# Editing an antibody Fv against a PilZ domain-containing protein from Bacillaceae

Target sequence: MRYKREEAFRFQFRTPLEATVKIIHLNRKKQETPSFPAAIMDISPNGTKFKSPMDIAIDENQYLMEISFNLDEKSIRMLGEPVWKKSVGSHSIYGFNGLEDEQTRCEIIQALKEYSKKLYHDLKTKQ

Starting heavy (HC) and light (LC) variable domains, each numbered sequentially: VH: EVQLQQSGTVLARPGTSVKMSCKASGYDFTRSYIHWVKQRPGQGLEWIGSINIKNGDTNYKQKFKGKAKLTAVTSASTAYMEVNSLTNEDSAVYYCTRSIAGPGLDYWGQGTLVTVSA VL: DIQMTQTTSSLSASLGDRVTIGCRASQDIDDDFNWYQQKPDGAVRLLIYYADRLFSGVPSRFSGSGSGTHFSLTISNLEQEDIGTYFCHQYYSDPLTFGSGTKLEIK

A model of the two together, with the target as the first chain:
């Protein structure tokens, strides 16, 4: 008997959500690097897909990164690791797995619920 | 789900070696370090060392250099620790635990009990 | 080497109590600091990482605080299942080190 996988709730943004990324650890060593720009293409409680002009050598190195963004006027910081990269012209697209952090997971779930509700209300009131 | 399954209890004689295993499942083994931790009866936790699964690099606490040897077989998703020249001081539970980018030692194996007696 | 000190080796409390366990690092470790629970059967699990972040699947009655050299774990509304030994841990630098543990008993 094969177990069904739980599908993560995943939200795709029509316009990618503005974010910043900071490298926290490189190969288990604490880093003092500045943040760099990113845009979140989709998000779930367990991770994001984001694009950035920054080229990160994820095949050679183990990175811990923090992605920071505002969703429904709530400032959220998700710690995680980039797990795949696709280069597209001058930018790269990254798959980003969030760490197992119950508080962050709950914050994202709540923020997405409120954001989705606000988006639905805006669609109903235009016309 | 992430699991680390360790090999079973070992009864060994002084002066011999033991090699124990830690089989990983539920994640990409090559994106992790495997760490080993010793706990003598009634005592705390003592870090032995780590192996970077991606490239095989090892790091040991000084007292375990030459005493413990960490290896891995990536195709079997299994890490190993060999402890040589066993004495009574090596009688302990040995845990494997992983680290990925982030929270340090997040998932632990169930432990392998090693008892060294004449 | 970074020494992690837990001055309280054992603690006895009643169900429903709020307990706090402290840990001190011998140098500044920023927030590269975890709390672990070891059950009586020997099973070890991560509770809190980065000093104050709750690991998935851990009940919200657990919380952590601190940075630098002083850290604490708080358990609110103590339950029977919380029996065990609590270890603090630094992963700021190798060799990784643990506190000596605080054994929690329910009276």
């Amino acid at each position: 008997m094969r177990y069904k996988r739980e599908e993560a709730f995943r939200f795709q943004f029509r316009t990618p959500l503005e974010a910043t990324v900071k490298i926290i650890h490189l190969n288990r060593k604490k880093q003092e690097t500045p943040s760099f720009p990113a845009a979140i293409m989709d998000i779930s409680p367990n991770g994001t897909k984001f694009k950035s002009p920054m080229d990160i050598a994820i095949d050679e190195n183990q990175y811990l990164m923090e992605i920071s963004f505002n969703l429904d006027e709530k400032s959220i910081r998700m710690l995680g690791e980039p797990v795949w990269k696709k280069s597209v012209g001058s930018h790269s697209i990254y798959g980003f797995n969030g760490l197992e952090d119950e508080q962050t997971r709950c914050e994202i779930i709540q923020a997405l619920k409120e954001y989705s509700k606000k988006l639905y209300h805006d669609l109903k009131t235009k016309q | 789900e992430v699991q680390l399954q360790q090999s079973g209890t070992v009864l060994a004689r002084p002066g011999t070696s033991v090699k124990m295993s830690c089989k990983a499942s539920g994640y990409d083994f090559t994106r992790s370090y495997i760490h080993w931790v010793k706990q003598r009866p009634g005592q705390g936790l003592e870090w032995i060392g780590s192996i970077n699964i991606k490239n095989g690099d090892t790091n040991y606490k000084q007292k375990f250099k030459g005493k413990a040897k960490l290896t891995a077989v990536t195709s079997a998703s299994t890490a190993y620790m060999e402890v040589n020249s066993l004495t009574n001081e090596d009688s302990a539970v040995y845990y494997c635990t992983r680290s990925i980018a982030g929270p340090g030692l997040d998932y632990w194996g169930q432990g392998t009990l090693v008892t060294v007696s004449a | 080497d970074i020494q992690m000190t837990q001055t309280t080796s054992s603690l006895s409390a009643s169900l429903g109590d709020r307990v706090t366990i402290g840990c001190r690092a011998s140098q500044d470790i920023d927030d590269d600091f975890n709390w672990y629970q070891q059950k009586p059967d020997g099973a070890v699990r991560l509770l809190i990482y980065y000093a104050d972040r709750l690991f998935s699947g851990v009940p919200s009655r657990f919380s952590g605080s601190g940075s630098g050299t002083h850290f604490s774990l708080t358990i609110s509304n103590l339950e029977q299942e919380d029996i065990g030994t609590y270890f603090c841990h630094q992963y700021y630098s190798d060799p990784l080190t643990f506190g000596s543990g605080t054994k929690l008993e329910i009276k």

All structures and outcomes described here were computed, and none was measured in an experiment.

## HC I100V

The first variant shortened HC I100, a CDR-H3 residue that only grazed target E81. The edit was predicted to be neutral, and the starting sequence remained the working design.

Valine lay loosely against target Q62 and E81. Elsewhere, a hydrogen bond to target E100 passed from HC Y107 to LC S56, and LC D31 lost its salt bridge to target K30. Isoleucine and valine are both hydrophobic and β-branched, and the extra carbon apparently contributed little in this setting.

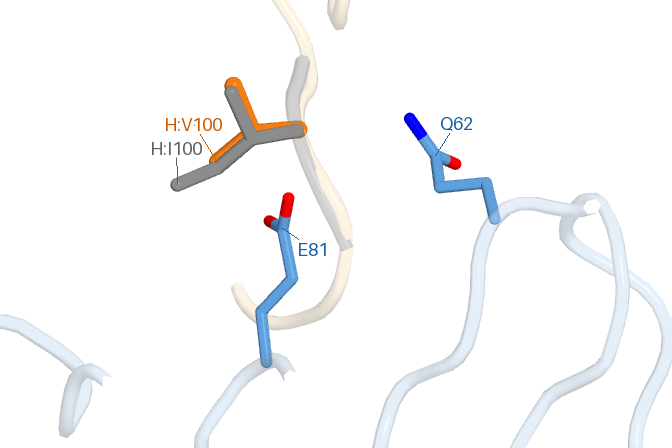
HC I100V near target Q62 and E81, with the old side chain in gray, the new one in orange and target residues in blue. In every panel, a dashed line is a polar contact in that particular model; the text goes by what most predictions agree on, which may be fewer bonds.

## HC A101G

The next residue of CDR-H3, HC A101, packed against target Q62, Y63 and L64. With glycine in its place, the variant was predicted to bind more tightly and became the working design.

Glycine made only light contact with that stretch and with target H25, R28 and E81. LC Y49 and LC S56 gained hydrogen bonds to target D101 and E100, respectively, while HC R31, K54 and Y107 each lost one. Removing the methyl group may have relieved crowding, or allowed a backbone conformation that suits the loop better.

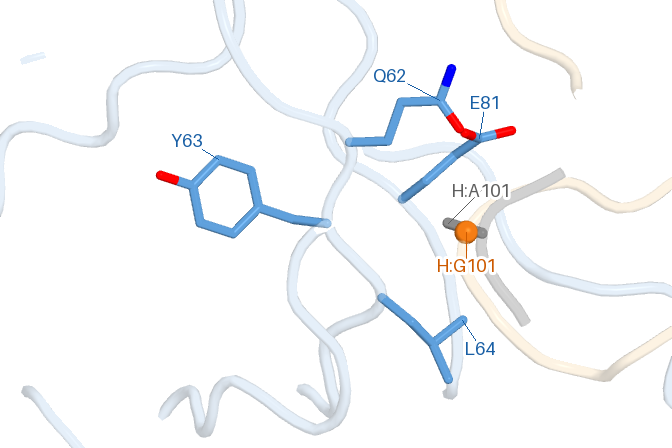
HC A101G beside target Q62, Y63, L64 and E81.

## HC K54N

HC K54, in CDR-H2, brushed target I58, D59, N61 and Q62 in the working design. Replacing it with asparagine was predicted to be strongly deleterious, and lysine was kept.

The variant could not be placed on the target with confidence, and such faint contacts do not explain so large an effect. One possibility is that the long, positive side chain complemented a target loop containing the acidic D59 and E60, which a short, neutral amide could not do.

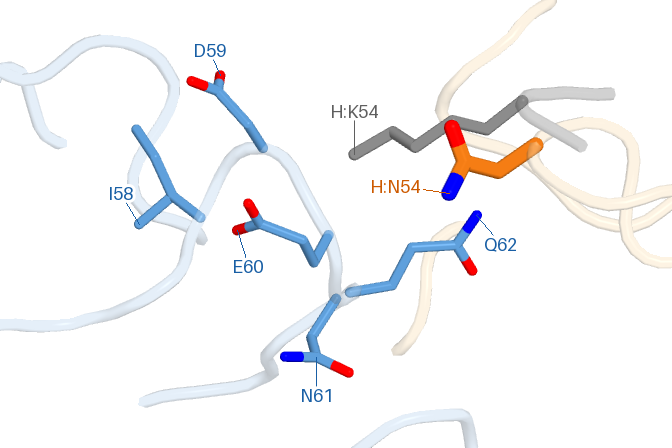
HC K54N and the target segment from I58 to Q62.

## LC Y50W

In CDR-L2, LC Y50 hydrogen-bonded to target H25 and packed against H25, L64 and L79. The tryptophan variant came out far behind in the prediction and was set aside.

No reliable model of the complex emerged. Tryptophan keeps the aromatic character of tyrosine, but it is bulkier and holds its hydrogen-bond donor in a different place. The larger ring may not have fitted against the target's histidine and leucines.

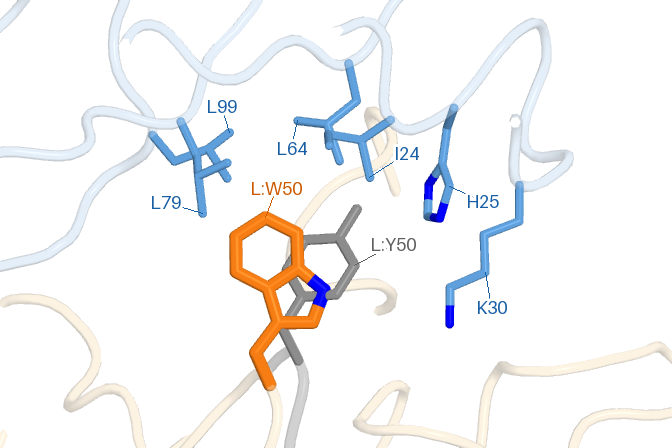
LC Y50W with target residues including H25, L64 and L79.

## HC S99N

HC S99, near the start of CDR-H3, made only glancing contact with target R28. An asparagine here was predicted to bind more weakly, so the working design retained serine.

Asparagine approached target R28 and Q62 without engaging either firmly. HC I100 took over the packing on target L99 from HC P103, and although HC R31 and Y107 regained hydrogen bonds, LC D32 and Y49 lost theirs to target H25 and D101. The larger side chain may have nudged the loop out of position.

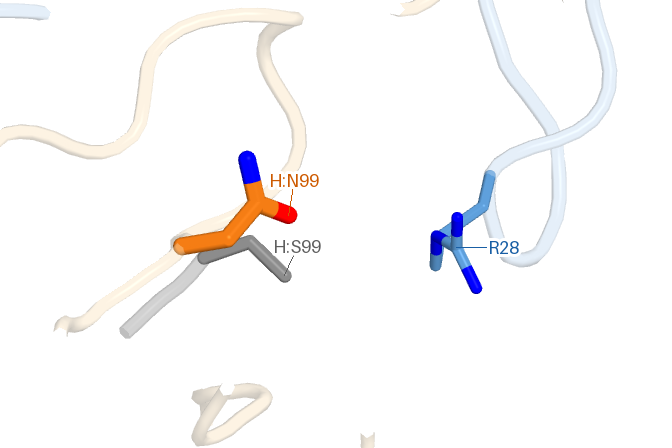
HC S99N next to target R28.

## HC G101L

This variant placed leucine at HC 101, where glycine sat in light contact with target H25, R28, Q62, Y63, L64 and E81. It was predicted to bind much more weakly, and glycine stayed.

The prediction gave no dependable binding geometry. Leucine might seem a natural partner for target L64, but a glycine with so many close neighbors often marks a place with no spare room. That reading agreed with the earlier preference for glycine over alanine.

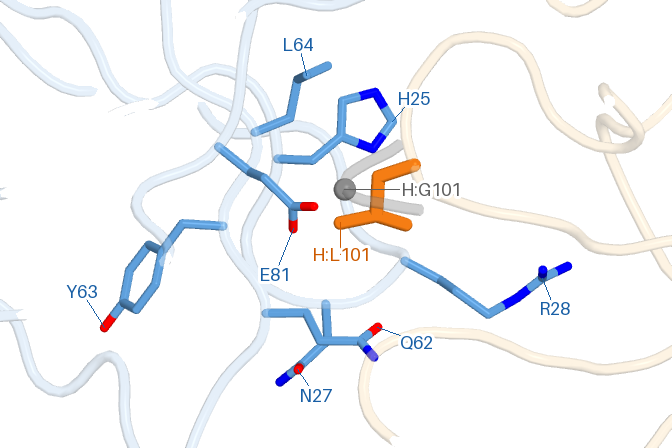
HC G101L amid target H25, R28, Q62, Y63, L64 and E81.

## HC S50A

HC S50, in CDR-H2, lay just within reach of target R28. Removing its hydroxyl by an edit to alanine was predicted to be deleterious, and the edit was not carried forward.

Alanine had no consistent contact with the target. At target E100, HC Y107 gained packing and a hydrogen bond while LC S56 lost a hydrogen bond. A hydroxyl can accept a hydrogen bond from arginine, so serine probably gave target R28 a more suitable environment, although no steady bond between them had been modelled at this stage.

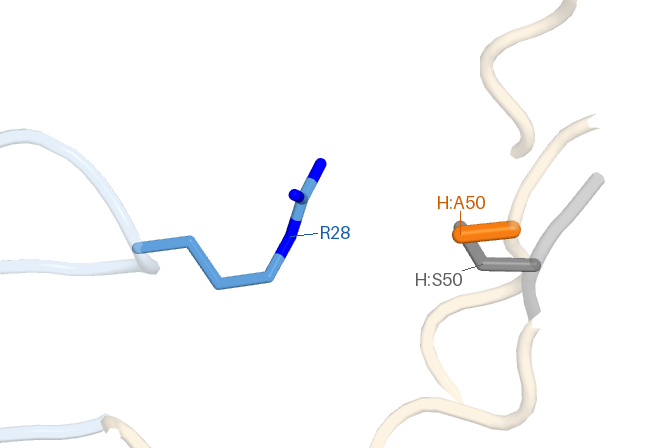
HC S50A near target R28.

## HC P103N

HC P103, in CDR-H3, packed against target L99. The asparagine variant came out ahead in the prediction and became the working design, which now carried HC A101G and HC P103N.

Asparagine packed against both target L64 and L99. CDR-H1 and CDR-H2 also engaged more fully: HC S32 formed a backbone hydrogen bond to target Q62, HC H35 packed on target R28, and HC S50 hydrogen-bonded to that arginine. In exchange, LC D31, Y49 and Y50 lost polar contacts with target K30, D101 and H25, respectively.

An amide has no special attraction to leucine, so the benefit may have come from the backbone. Proline restricts the chain, and releasing it could have let the heavy chain settle more closely on the target.

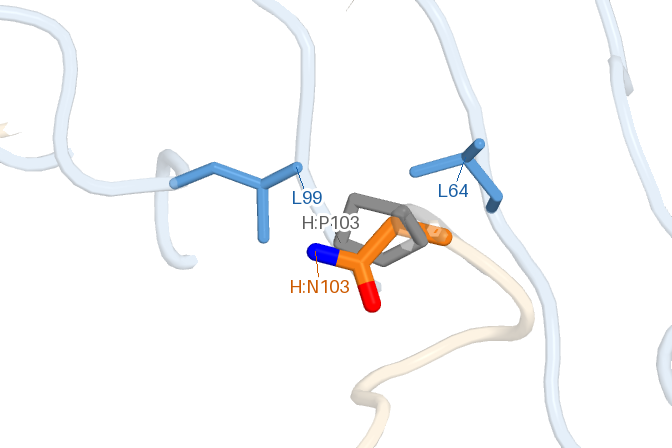
HC P103N beside target L64 and L99.

## HC S99Y

HC S99, still only skimming target R28, was next changed to tyrosine. This edit was predicted to be highly deleterious and was discarded.

No trustworthy arrangement of the complex was found. An aromatic ring can stack against arginine, but only where there is space for it. With asparagine worse than serine and tyrosine much worse, the likeliest inference was that this position needed a small residue.

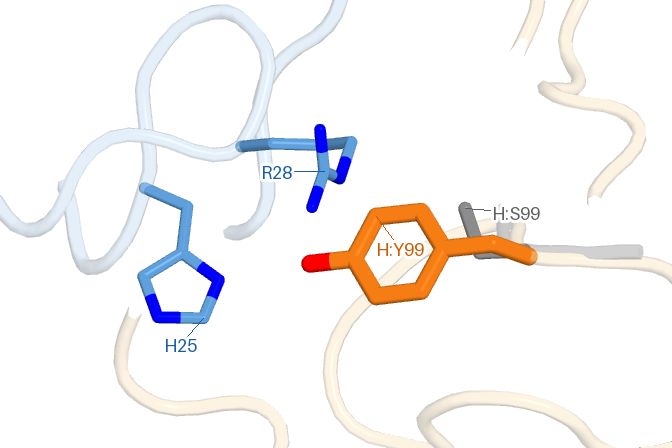
HC S99Y with target H25 and R28.

## HC R31V

In the working design, HC R31 of CDR-H1 formed a salt bridge with target E81, hydrogen-bonded to the backbone of P82 and packed on V83. With valine substituted, the variant was predicted to bind far more weakly, and arginine was retained.

Valine only grazed target Q62 and E81, and a restored hydrogen bond from LC Y49 to target D101 did not compensate. Arginine had supplied charge, hydrogen-bond donors and a long aliphatic stem along a target strand. Valine was evidently too short and nonpolar to take on these roles.

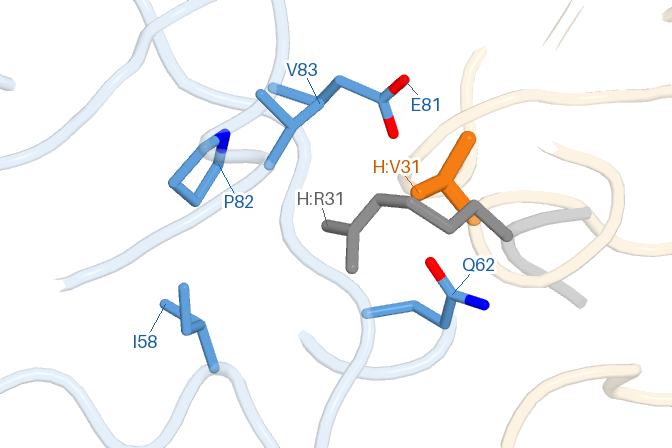
HC R31V with target Q62, E81, P82 and V83.

## HC Y107K

At the end of CDR-H3, HC Y107 packed on target E100 and hydrogen-bonded to it. Lysine at this position was predicted to be neutral, leaving the working design unchanged.

The lysine formed a salt bridge with target E100, and LC Y49 gained a hydrogen bond to target D101. The ion pair seems to have been worth about as much as the tyrosine contacts it replaced. Salt bridges often bring little net gain because both charges must give up favorable interactions with water.

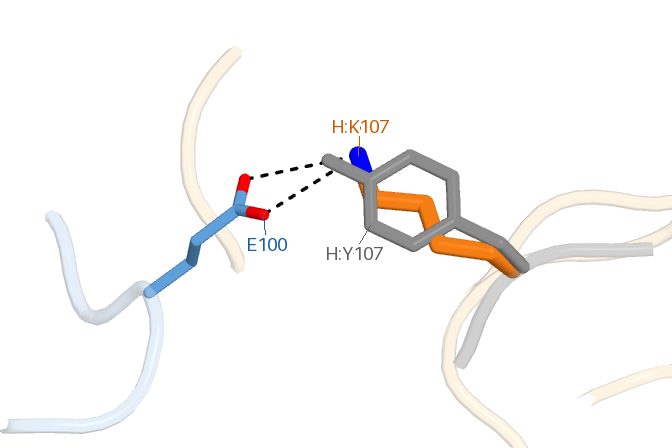
HC Y107K beside target E100.

## HC G101A

By now, HC G101 made a backbone-to-backbone hydrogen bond with target L64. Restoring the original alanine, this time alongside HC N103, gave a variant that came out behind in the prediction, so glycine was kept.

Alanine preserved the hydrogen bond and added packing on target L64 and E81. However, HC S32 lost its bond to target Q62, HC H35 its packing on target R28, and LC D32 its packing on target K30. The methyl group probably gained local contact at the expense of the overall fit. Glycine had now been favored over alanine with either proline or asparagine at HC 103.

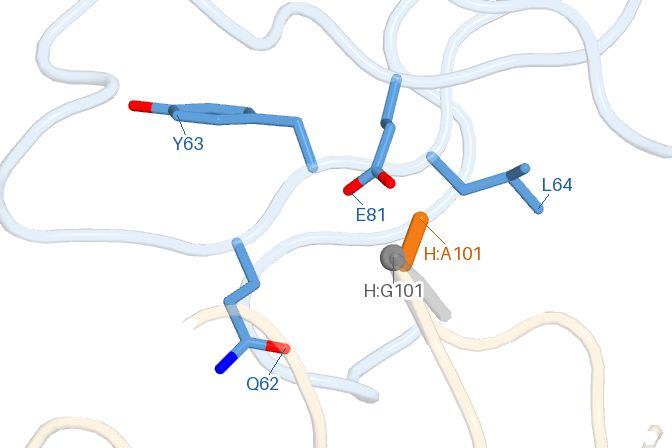
HC G101A with target Q62, Y63, L64 and E81.

## HC Y33D

HC Y33, in CDR-H1, packed on target R28 and Q62 and hydrogen-bonded to the backbone of N27. The edit to aspartate was predicted to be deleterious and was not adopted.

Aspartate made a salt bridge with target R28 and a hydrogen bond to Q62, and LC Y49 again bonded to target D101. The ring's contacts disappeared, however, along with the HC R31 bond to target P82, the HC S32 bond to target Q62 and the HC H35 packing on target R28. The broad aromatic surface appeared to support this region better than a complementary charge did.

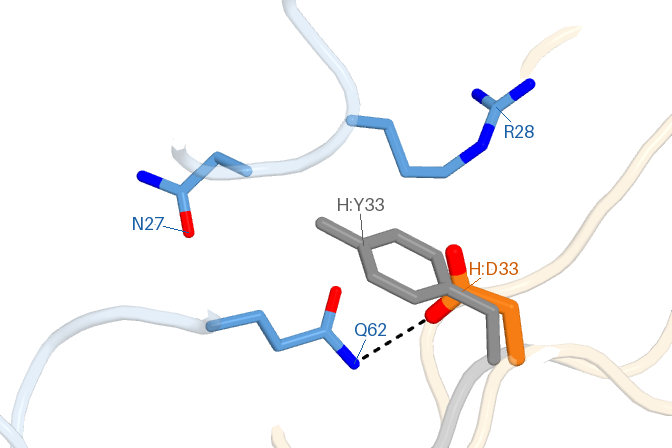
HC Y33D with target N27, R28 and Q62.

## LC Y49F

LC Y49, a framework residue adjoining CDR-L2, packed on target L99 and E100 and hydrogen-bonded to the E100 backbone. Removing its hydroxyl by an edit to phenylalanine was predicted to be beneficial, and this variant became the working design.

The ring packed on target L99, E100 and D101. Nearby, LC L54 gained packing on target E102, and LC S56 formed hydrogen bonds with the backbone of target E100. The hydroxyl thus seemed dispensable: its removal may have let CDR-L2 lie closer, with serine satisfying the target backbone instead.

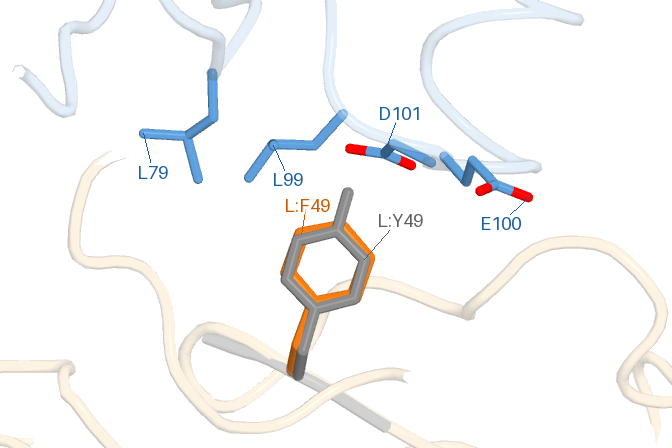
LC Y49F with target L79, L99, E100 and D101.

## The final design

The best design overall combined HC A101G, HC P103N and LC Y49F. It came out far ahead of the starting design in the prediction, and its interface was modelled with confidence.

Final sequences: VH: EVQLQQSGTVLARPGTSVKMSCKASGYDFTRSYIHWVKQRPGQGLEWIGSINIKNGDTNYKQKFKGKAKLTAVTSASTAYMEVNSLTNEDSAVYYCTRSIGGNGLDYWGQGTLVTVSA VL: DIQMTQTTSSLSASLGDRVTIGCRASQDIDDDFNWYQQKPDGAVRLLIFYADRLFSGVPSRFSGSGSGTHFSLTISNLEQEDIGTYFCHQYYSDPLTFGSGTKLEIK

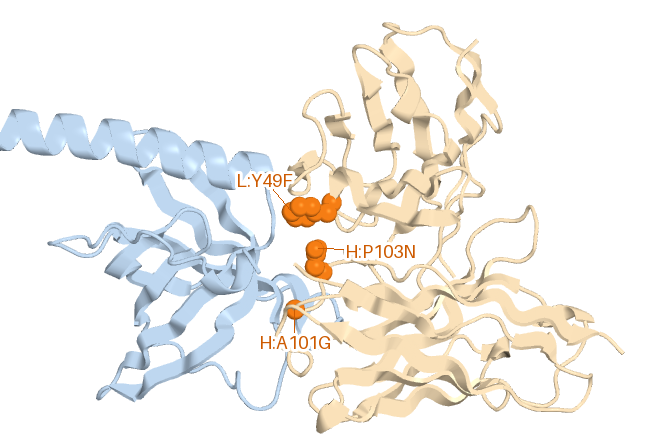
The final complex, with the target in pale blue, the binder in pale orange and the side chains that differ from the start as orange spheres.

## What the predictions favor against this target

In CDR-H3, the predictions favored small residues and a close backbone approach. Glycine at HC 101 bonded to the backbone of target L64, serine was preferred at HC 99, and asparagine surpassed proline at HC 103, against target L64 and L99. Added bulk at HC 99 or HC 101 was consistently disfavored.

Around this loop, they favored long, positive side chains at HC 31, facing target E81, and at HC 54, beside the target loop from I58 to Q62. Target R28 was best served by tyrosine at HC 33 and serine at HC 50. On the light chain, phenylalanine suited LC 49, over target L99 to D101, while tyrosine at LC 50, against target L79, was far preferable to tryptophan.

The final model also paired LC D30 and D32 with target K30, LC D94 with target R28, and LC R53 with target E66 and D101, while LC L54 and S56 bonded to the target backbone at E102 and E100. These positions were never varied, so their importance was inferred from contacts alone.

There was some latitude at HC 100 for valine and at HC 107 for lysine. Otherwise, the predictions argued against crowding the center of the interface, replacing the basic residues at HC 31 and HC 54 with short neutral ones, or giving up the aromatic packing at HC 33 for a salt bridge.